Residue replacements in a minibinder against a bacterial O-acetyl-ADP-ribose deacetylase

The binder covers a surface of O-acetyl-ADP-ribose deacetylase made largely of loops, where a glycine-rich stretch runs beside hydrophobic side chains and two arginines project from nearby helices. All structures and binding outcomes described here come from computational prediction, not from measurement.

Target sequence: MKVTINQTVISAEQGDITSWSGDCIVNAANTGLFGGGGVDGAIHRAGGPKIAEECALIRSRQGGCLPGEAVATGAGNLPFRAVIHTVGPIWKGGTAGEADILTKCYINSLALAAALSARSVAFPNISTGIYGFPKPLACSVAMNAVAEYVNGAEQEDGVLERIDFICYEGDNARLYQEALTNMGKSVSE

Starting binder sequence: MSEDEKTLERLKELLEDYVEKGESSESAEEVFDKIGDHLEVFSEDNIIELYEFVKEKVEKYSTEELEGYFAKFEEEYKYYIKQLKEQ

Modelled complex:
Amino acid sequence: MKVTINQTVISAEQGDITSWSGDCIVNAANTGLFGGGGVDGAIHRAGGPKIAEECALIRSRQGGCLPGEAVATGAGNLPFRAVIHTVGPIWKGGTAGEADILTKCYINSLALAAALSARSVAFPNISTGIYGFPKPLACSVAMNAVAEYVNGAEQEDGVLERIDFICYEGDNARLYQEALTNMGKSVSE
Amino acid sequence: MSEDEKTLERLKELLEDYVEKGESSESAEEVFDKIGDHLEVFSEDNIIELYEFVKEKVEKYSTEELEGYFAKFEEEYKYYIKQLKEQ
């Protein structure tokens, strides 16, 4: 499923982000940048130890990565220009700024990708695993954030051609594909 | 029993299945990744209980592999317990 907004193609599919083909992938990281299970673990396993070594340098230099922020490492053995690590919110019921923090994850990751001259970026699902962000709400936040970015002035400094949502789980993939279908109806006539 | 306490008991069983029974379908890395993920979301008391349990099992079933994963897990524990105390 694909929708073009401005000059950027936005897509969603079920898959393994480590098998994606493009410039940068985003990792759903923790504040310590330690790796873990889920997509974080898959990226570290496929990329090899160099990603974790670079994460350790970031941890030593600045203490990690705050929720909503993004940092970049090389991709180790993965064929990407970079891995962009971003830290989503832990869900506390929705009144602690979680939607805003998740929005920042997308905006800051896209801005960092542009600074790295990426023309394509793949996102996993962020915060919908153990962090507990409700999947329909997280999907809505993600779609609004990428739409805001591709329509905003930041896009004009670097042309981002493609944003792909690579959803490991089928329920997330269905939600994102439905959201893109609805977005396409609103954008196109 | 709270949902976190139920999850804590399942994590203990996961580690026991791996170190004691040798019948786990998961690698040591996958087991420790799952266990470590909960350091981020558990309360301080549950994090301490999990740490003490993992330490006890690694000491009992000591191998170079388990000690390596424990060193990383211990670094993670220290990081997250410090964050909780700074809140």

The 87-residue binder meets the target with two helices. Helix 2 runs past target R45, G36 and G37 to I90, I130 and Y131. Helix 4 lies against the target loop bearing N30, T31, G32 and F34, and reaches R59. Each variant is made from, and compared with, the current lead, which is initially the starting design.

Variant 1. V41W enlarges a helix 2 valine that sits against target I90, I130 and Y131. The replacement appears strongly detrimental to predicted binding and is not kept. Tryptophan still meets both isoleucines but loses Y131, while binder E40 stops packing against Y131 and gains hydrogen bonds to target T31. The indole is probably too bulky for this hydrophobic patch and displaces its neighbours.

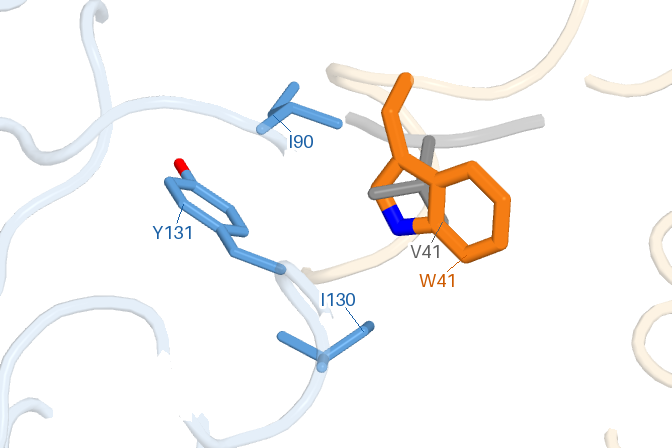
V41W beside target I90, I130 and Y131, with the old side chain in gray, the new one in orange and target residues in blue. These views use one predicted model apiece and draw its polar contacts as dashes; some don't hold up in repeat predictions, and the text doesn't count them.

Variant 2. E75P and E76Y replace adjacent helix 4 glutamates that both rest on target F34, with E75 also forming a salt bridge to target R59. The predicted binding outlook is strongly negative, and the pair is dropped. P75 only grazes F34 and cannot form the salt bridge. Y76 keeps F34 and hydrogen bonds to target N30 and the G35 backbone, but binder K72 and Y80 lose their contacts with F34. Proline may distort the helix and tyrosine may crowd the loop; their effects cannot be separated.

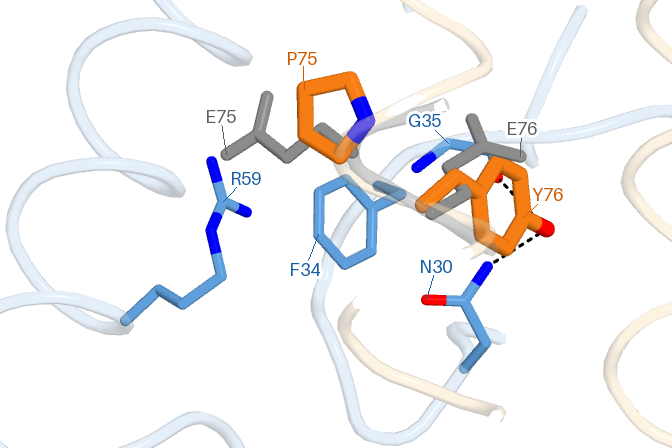
E75P and E76Y with target N30, F34, G35 and R59.

Variant 3. E75W puts a large aromatic residue in place of the glutamate that touches target F34 and pairs with R59. For binding to the target, it is predicted to be detrimental, so E75 stays. Tryptophan lies against both residues, but the salt bridge is gone and binder Y79 no longer reaches R59. Nonpolar contact seems a poor substitute for a complementary charge beside this arginine.

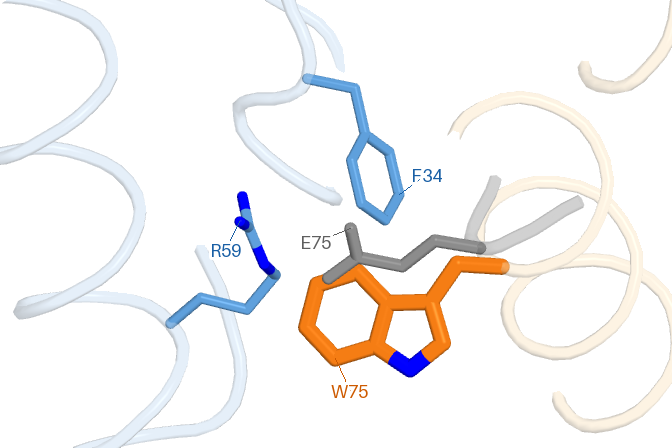
E75W with target F34 and R59.

Variant 4. E76D shortens by one methylene a side chain that rests on target F34. It appears strongly detrimental to modelled binding and is not retained. Aspartate still touches F34, but binder E75 loses both F34 and its salt bridge to target R59, and binder Y79 also leaves R59. Since the charge is unchanged, the shorter reach or lower helix propensity of aspartate may alter how helix 4 sits on the loop.

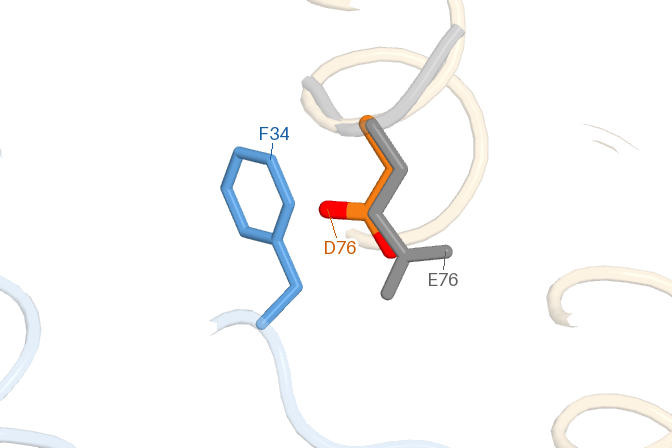
E76D with target F34.

Variant 5. E40G removes a helix 2 side chain that touches and hydrogen bonds to target N30 and Y131, while K72W replaces a helix 4 lysine that hydrogen bonds to the target F34 backbone. The computed binding outlook is strongly negative, and neither is kept. The variant cannot be placed reliably on the target, so its contacts are unknown. Glycine could weaken helix 2 and tryptophan could obstruct the loop, but neither can be singled out.

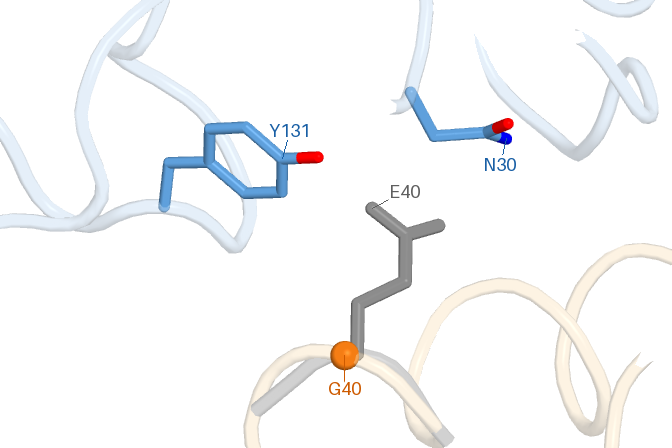
E40G with target N30 and Y131, the variant being laid onto the earlier design's pose.

Variant 6. E30K reverses the charge of a helix 2 residue that only brushes target R45. For binding to the target, it is predicted to be neutral, and the current lead stands. Lysine makes the same marginal contact, so this position probably lies too far out for its charge to matter.

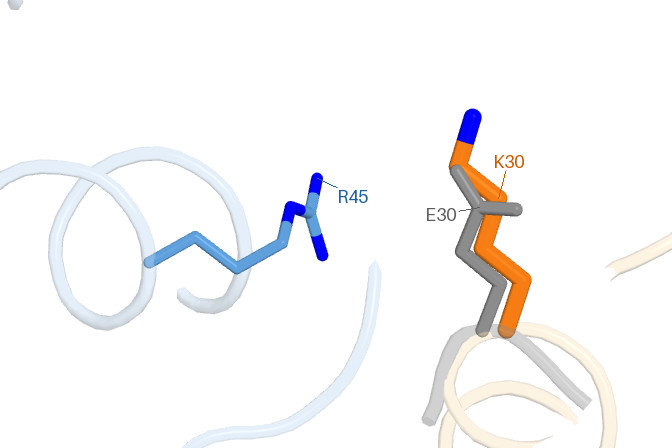
E30K with target R45.

Variant 7. Y80F removes the hydroxyl from a helix 4 tyrosine that hydrogen bonds to target N30 and lies against F34. It appears beneficial to predicted binding, and the variant becomes the current lead. Phenylalanine keeps the F34 contact and packs against N30 in place of the hydrogen bond. A partly buried hydroxyl must repay the cost of shedding water, and the plain ring may settle against this loop more easily.

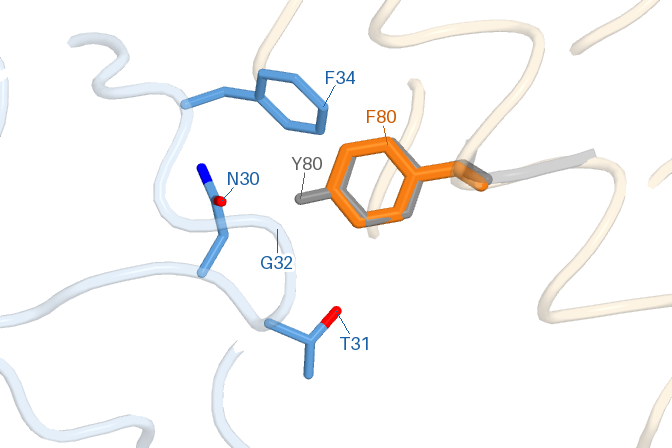
Y80F with target N30, T31, G32 and F34.

Variant 8. E76D again shortens the glutamate resting on target F34, now with F80 present. The predicted binding outlook is strongly negative, and E76 stays. D76 touches F34, but binder E75 again loses F34 and the R59 salt bridge. On helix 2, D37 loses its packing against target G36, while E29 gains a salt bridge to target R45 that evidently does not compensate. The repeated loss suggests that position 76 helps set the placement of its neighbour.

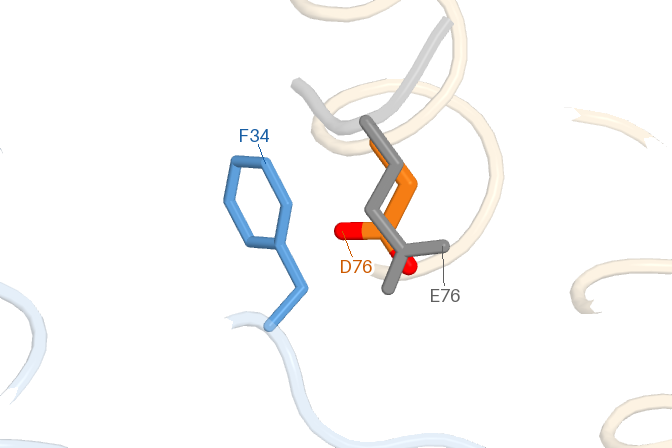
E76D with target F34.

Variant 9. E67D and Y79F both lie in helix 4. E67 has no persistent target contact, whereas Y79 lies against target T31, G32, F34 and R59 and hydrogen bonds to the backbone of T31 and G63. For binding to the target, the pair is predicted to be neutral, and it is not carried forward. D67 likewise makes no lasting contact, and F79 keeps all the packing without the hydrogen bonds. The ring therefore seems to matter more than the hydroxyl.

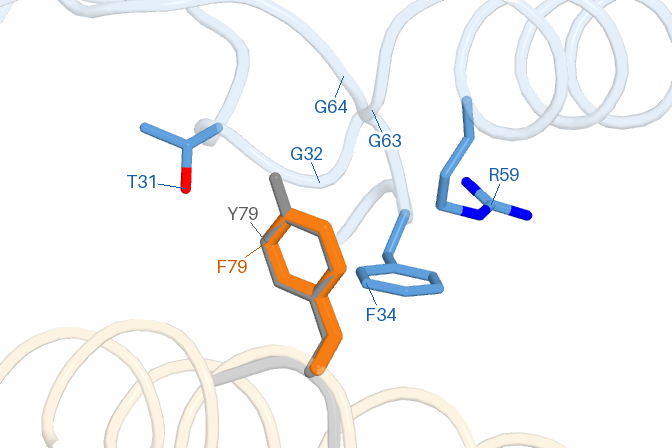
Y79F with target T31, G32, F34, R59, G63 and G64.

Variant 10. Y79D and F80N exchange two helix 4 rings, which together cover target N30, T31, G32, F34 and R59, for small polar side chains. The pair appears strongly detrimental to predicted binding and is discarded. No dependable arrangement of the complex emerges. Losing so much nonpolar surface around F34 is a plausible cause, although the share of each replacement is unknown.

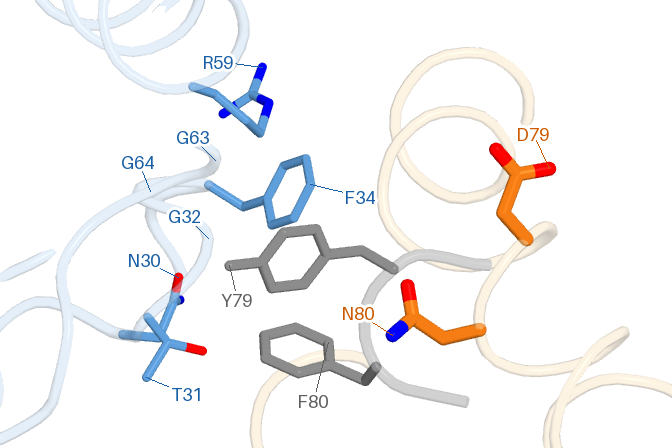
Y79D and F80N with target N30, T31, G32, F34, R59, G63 and G64, the variant being laid onto the earlier design's pose.

Variant 11. E40D and E76D shorten the glutamate that hydrogen bonds to target N30 and Y131 and the one that rests on target F34. The modelled binding outlook is strongly negative, and the current lead is unchanged. D40 keeps Y131 but loses N30, D76 keeps F34, and binder Y79 loses target R59. Because E76D alone incurs a large predicted penalty, this result says little about E40D.

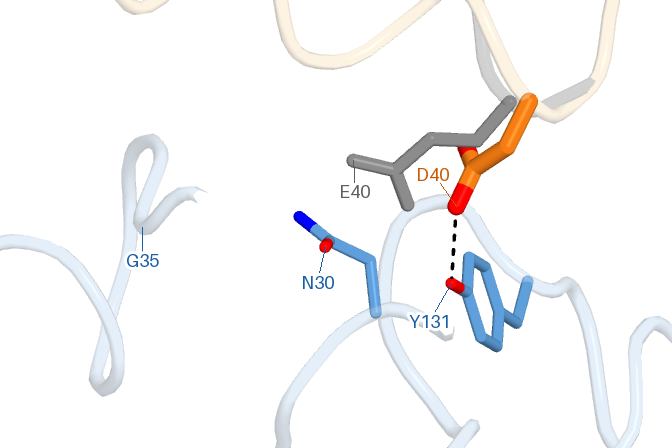
E40D with target N30, G35 and Y131.

Variant 12. E76L places a branched hydrophobic side chain where glutamate meets target F34. For binding to the target, it is predicted to be detrimental and is not kept. Leucine maintains the F34 contact, but binder E75 loses its salt bridge to target R59, and binder Y79 loses R59 as well. Leucine and aspartate both branch closer to the backbone than glutamate does, which may shift the helix enough to loosen its hold on the arginine.

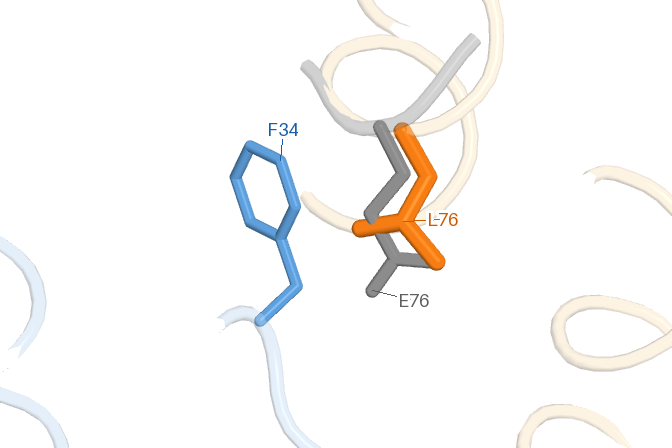
E76L with target F34.

Variant 13. H38Y replaces a helix 2 histidine that touches target I130, and Y79F removes the hydroxyl that hydrogen bonds to the target backbone at T31 and G63. The pair appears beneficial to predicted binding, and both join F80 in the current lead. Y38 remains against I130, and F79 still covers T31, G32, F34 and R59. A larger ring may suit the isoleucine, and Y79F accompanies no gain in variant 9. H38Y is not tested alone, however, so the improvement can be assigned only to the pair.

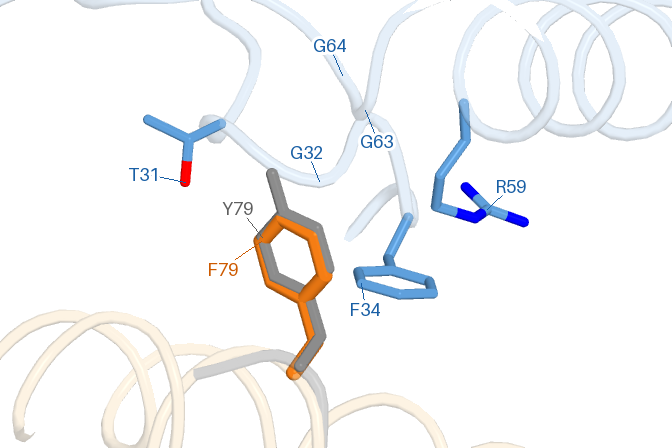
Y79F with target T31, G32, F34, R59, G63 and G64.

Variant 14. Q83Y replaces a helix 4 glutamine that hydrogen bonds to target T31. The computed binding outlook is negative, so Q83 stays. Tyrosine loses the hydrogen bond and only skims target T31 and P67. A flexible amide probably suits this polar edge better than a rigid ring with little to rest on.

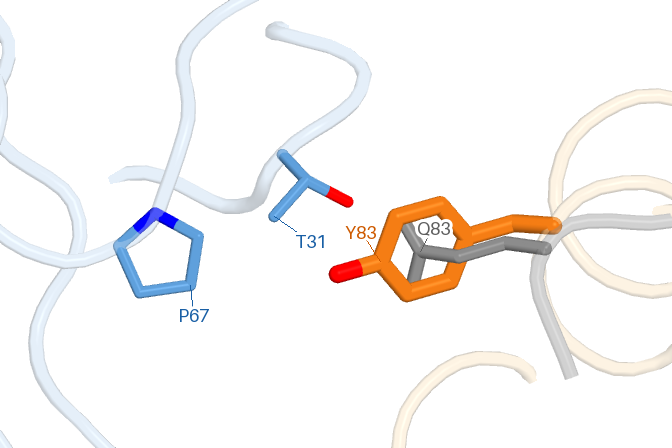
Q83Y with target T31 and P67.

Variant 15. F80L substitutes a smaller aliphatic side chain for the ring lying against target N30 and F34. For binding to the target, it is predicted to be detrimental and is dropped. Leucine loses both contacts and makes only a glancing one with target T31, although binder F79 gains contact with target G63. Leucine seems to lack the reach and flat face needed to fill the site.

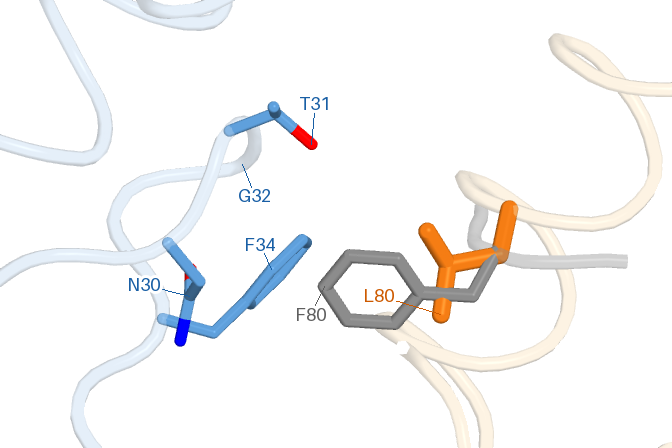
F80L with target N30, T31, G32 and F34.

Variant 16. F80W enlarges the same ring beside target N30 and F34. It appears strongly detrimental to modelled binding, and F80 is retained. Tryptophan touches both residues, but binder Q83 loses its hydrogen bond to target T31. The indole may push this end of the helix away, though the contacts explain the size of the penalty only in part.

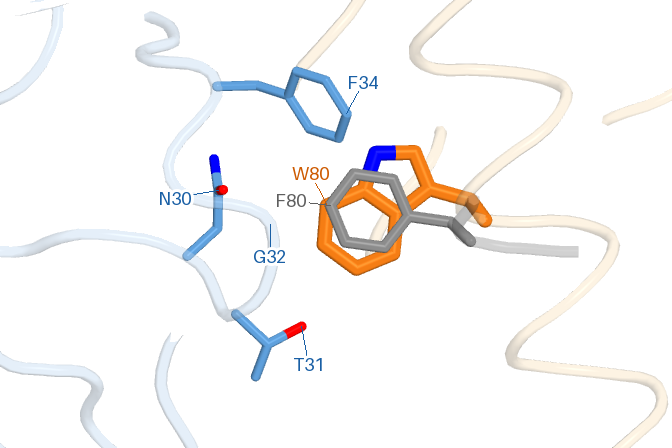
F80W with target N30, T31, G32 and F34.

Variant 17. E30Q removes the charge from the helix 2 residue at the fringe of target R45. The predicted binding outlook is neutral, and the replacement is not adopted. Glutamine just brushes R45, as glutamate and lysine do, which supports a peripheral role for this position.

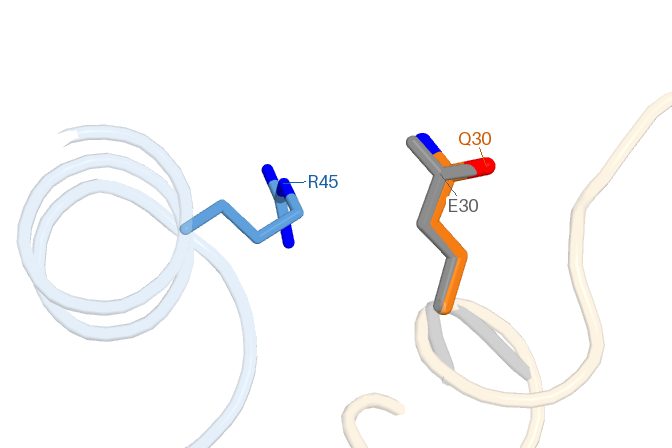
E30Q with target R45.

Variant 18. E40A trims to a methyl group the side chain that touches and hydrogen bonds to target N30 and Y131. For binding to the target, it is predicted to be neutral, and the current lead keeps E40. Alanine makes only faint contact with target I90 and Y131, while binder D33 gains a backbone-to-backbone hydrogen bond with target G37. The glutamate's hydrogen bonds may barely repay its desolvation, or the new bond may offset their loss.

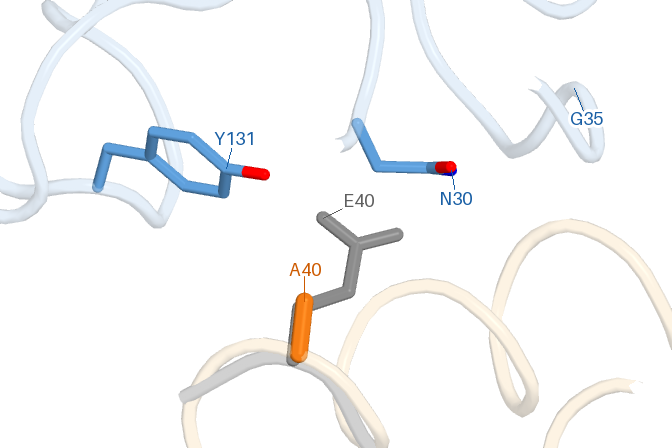
E40A with target N30, G35 and Y131.

The best design overall is variant 13, which carries H38Y, Y79F and Y80F. It is predicted to bind far better than the starting design, and its interface is modelled with confidence.

Final binder sequence: MSEDEKTLERLKELLEDYVEKGESSESAEEVFDKIGDYLEVFSEDNIIELYEFVKEKVEKYSTEELEGYFAKFEEEYKFFIKQLKEQ

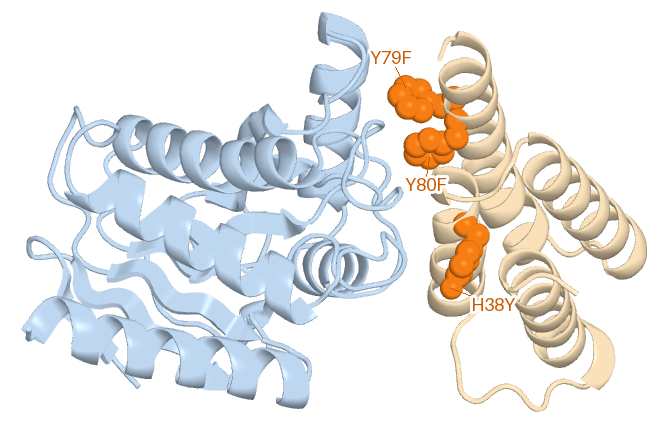
The whole final complex, with the target in pale blue, the binder in pale orange and the side chains that differ from the start as orange spheres.

Against this target, the predictions favor six-membered aromatic rings at binder positions 79 and 80, covering the loop around target F34. Phenylalanine is preferred at 80, and either phenylalanine or tyrosine serves at 79. Around them, the favored residues are E75 to pair with target R59, E76 to rest on F34 and Q83 to hydrogen bond to T31. On helix 2, the predictions favor a compact hydrophobic residue such as valine at 41 against target I90, I130 and Y131, and accommodate tyrosine at 38 beside I130. Binder D33 pairs with target R45, and binder D37 and K72 hydrogen bond to the target backbone, but none of these is varied alone. Position 30 tolerates either charge or none, and position 40 tolerates alanine.

The predictions disfavor tryptophan at 41, 75 or 80, aspartate or leucine at 76, leucine at 80, tyrosine at 83, and small polar residues at 79 and 80 together. In these models, a close fit counts for more than added bulk or the retention of every hydrogen bond.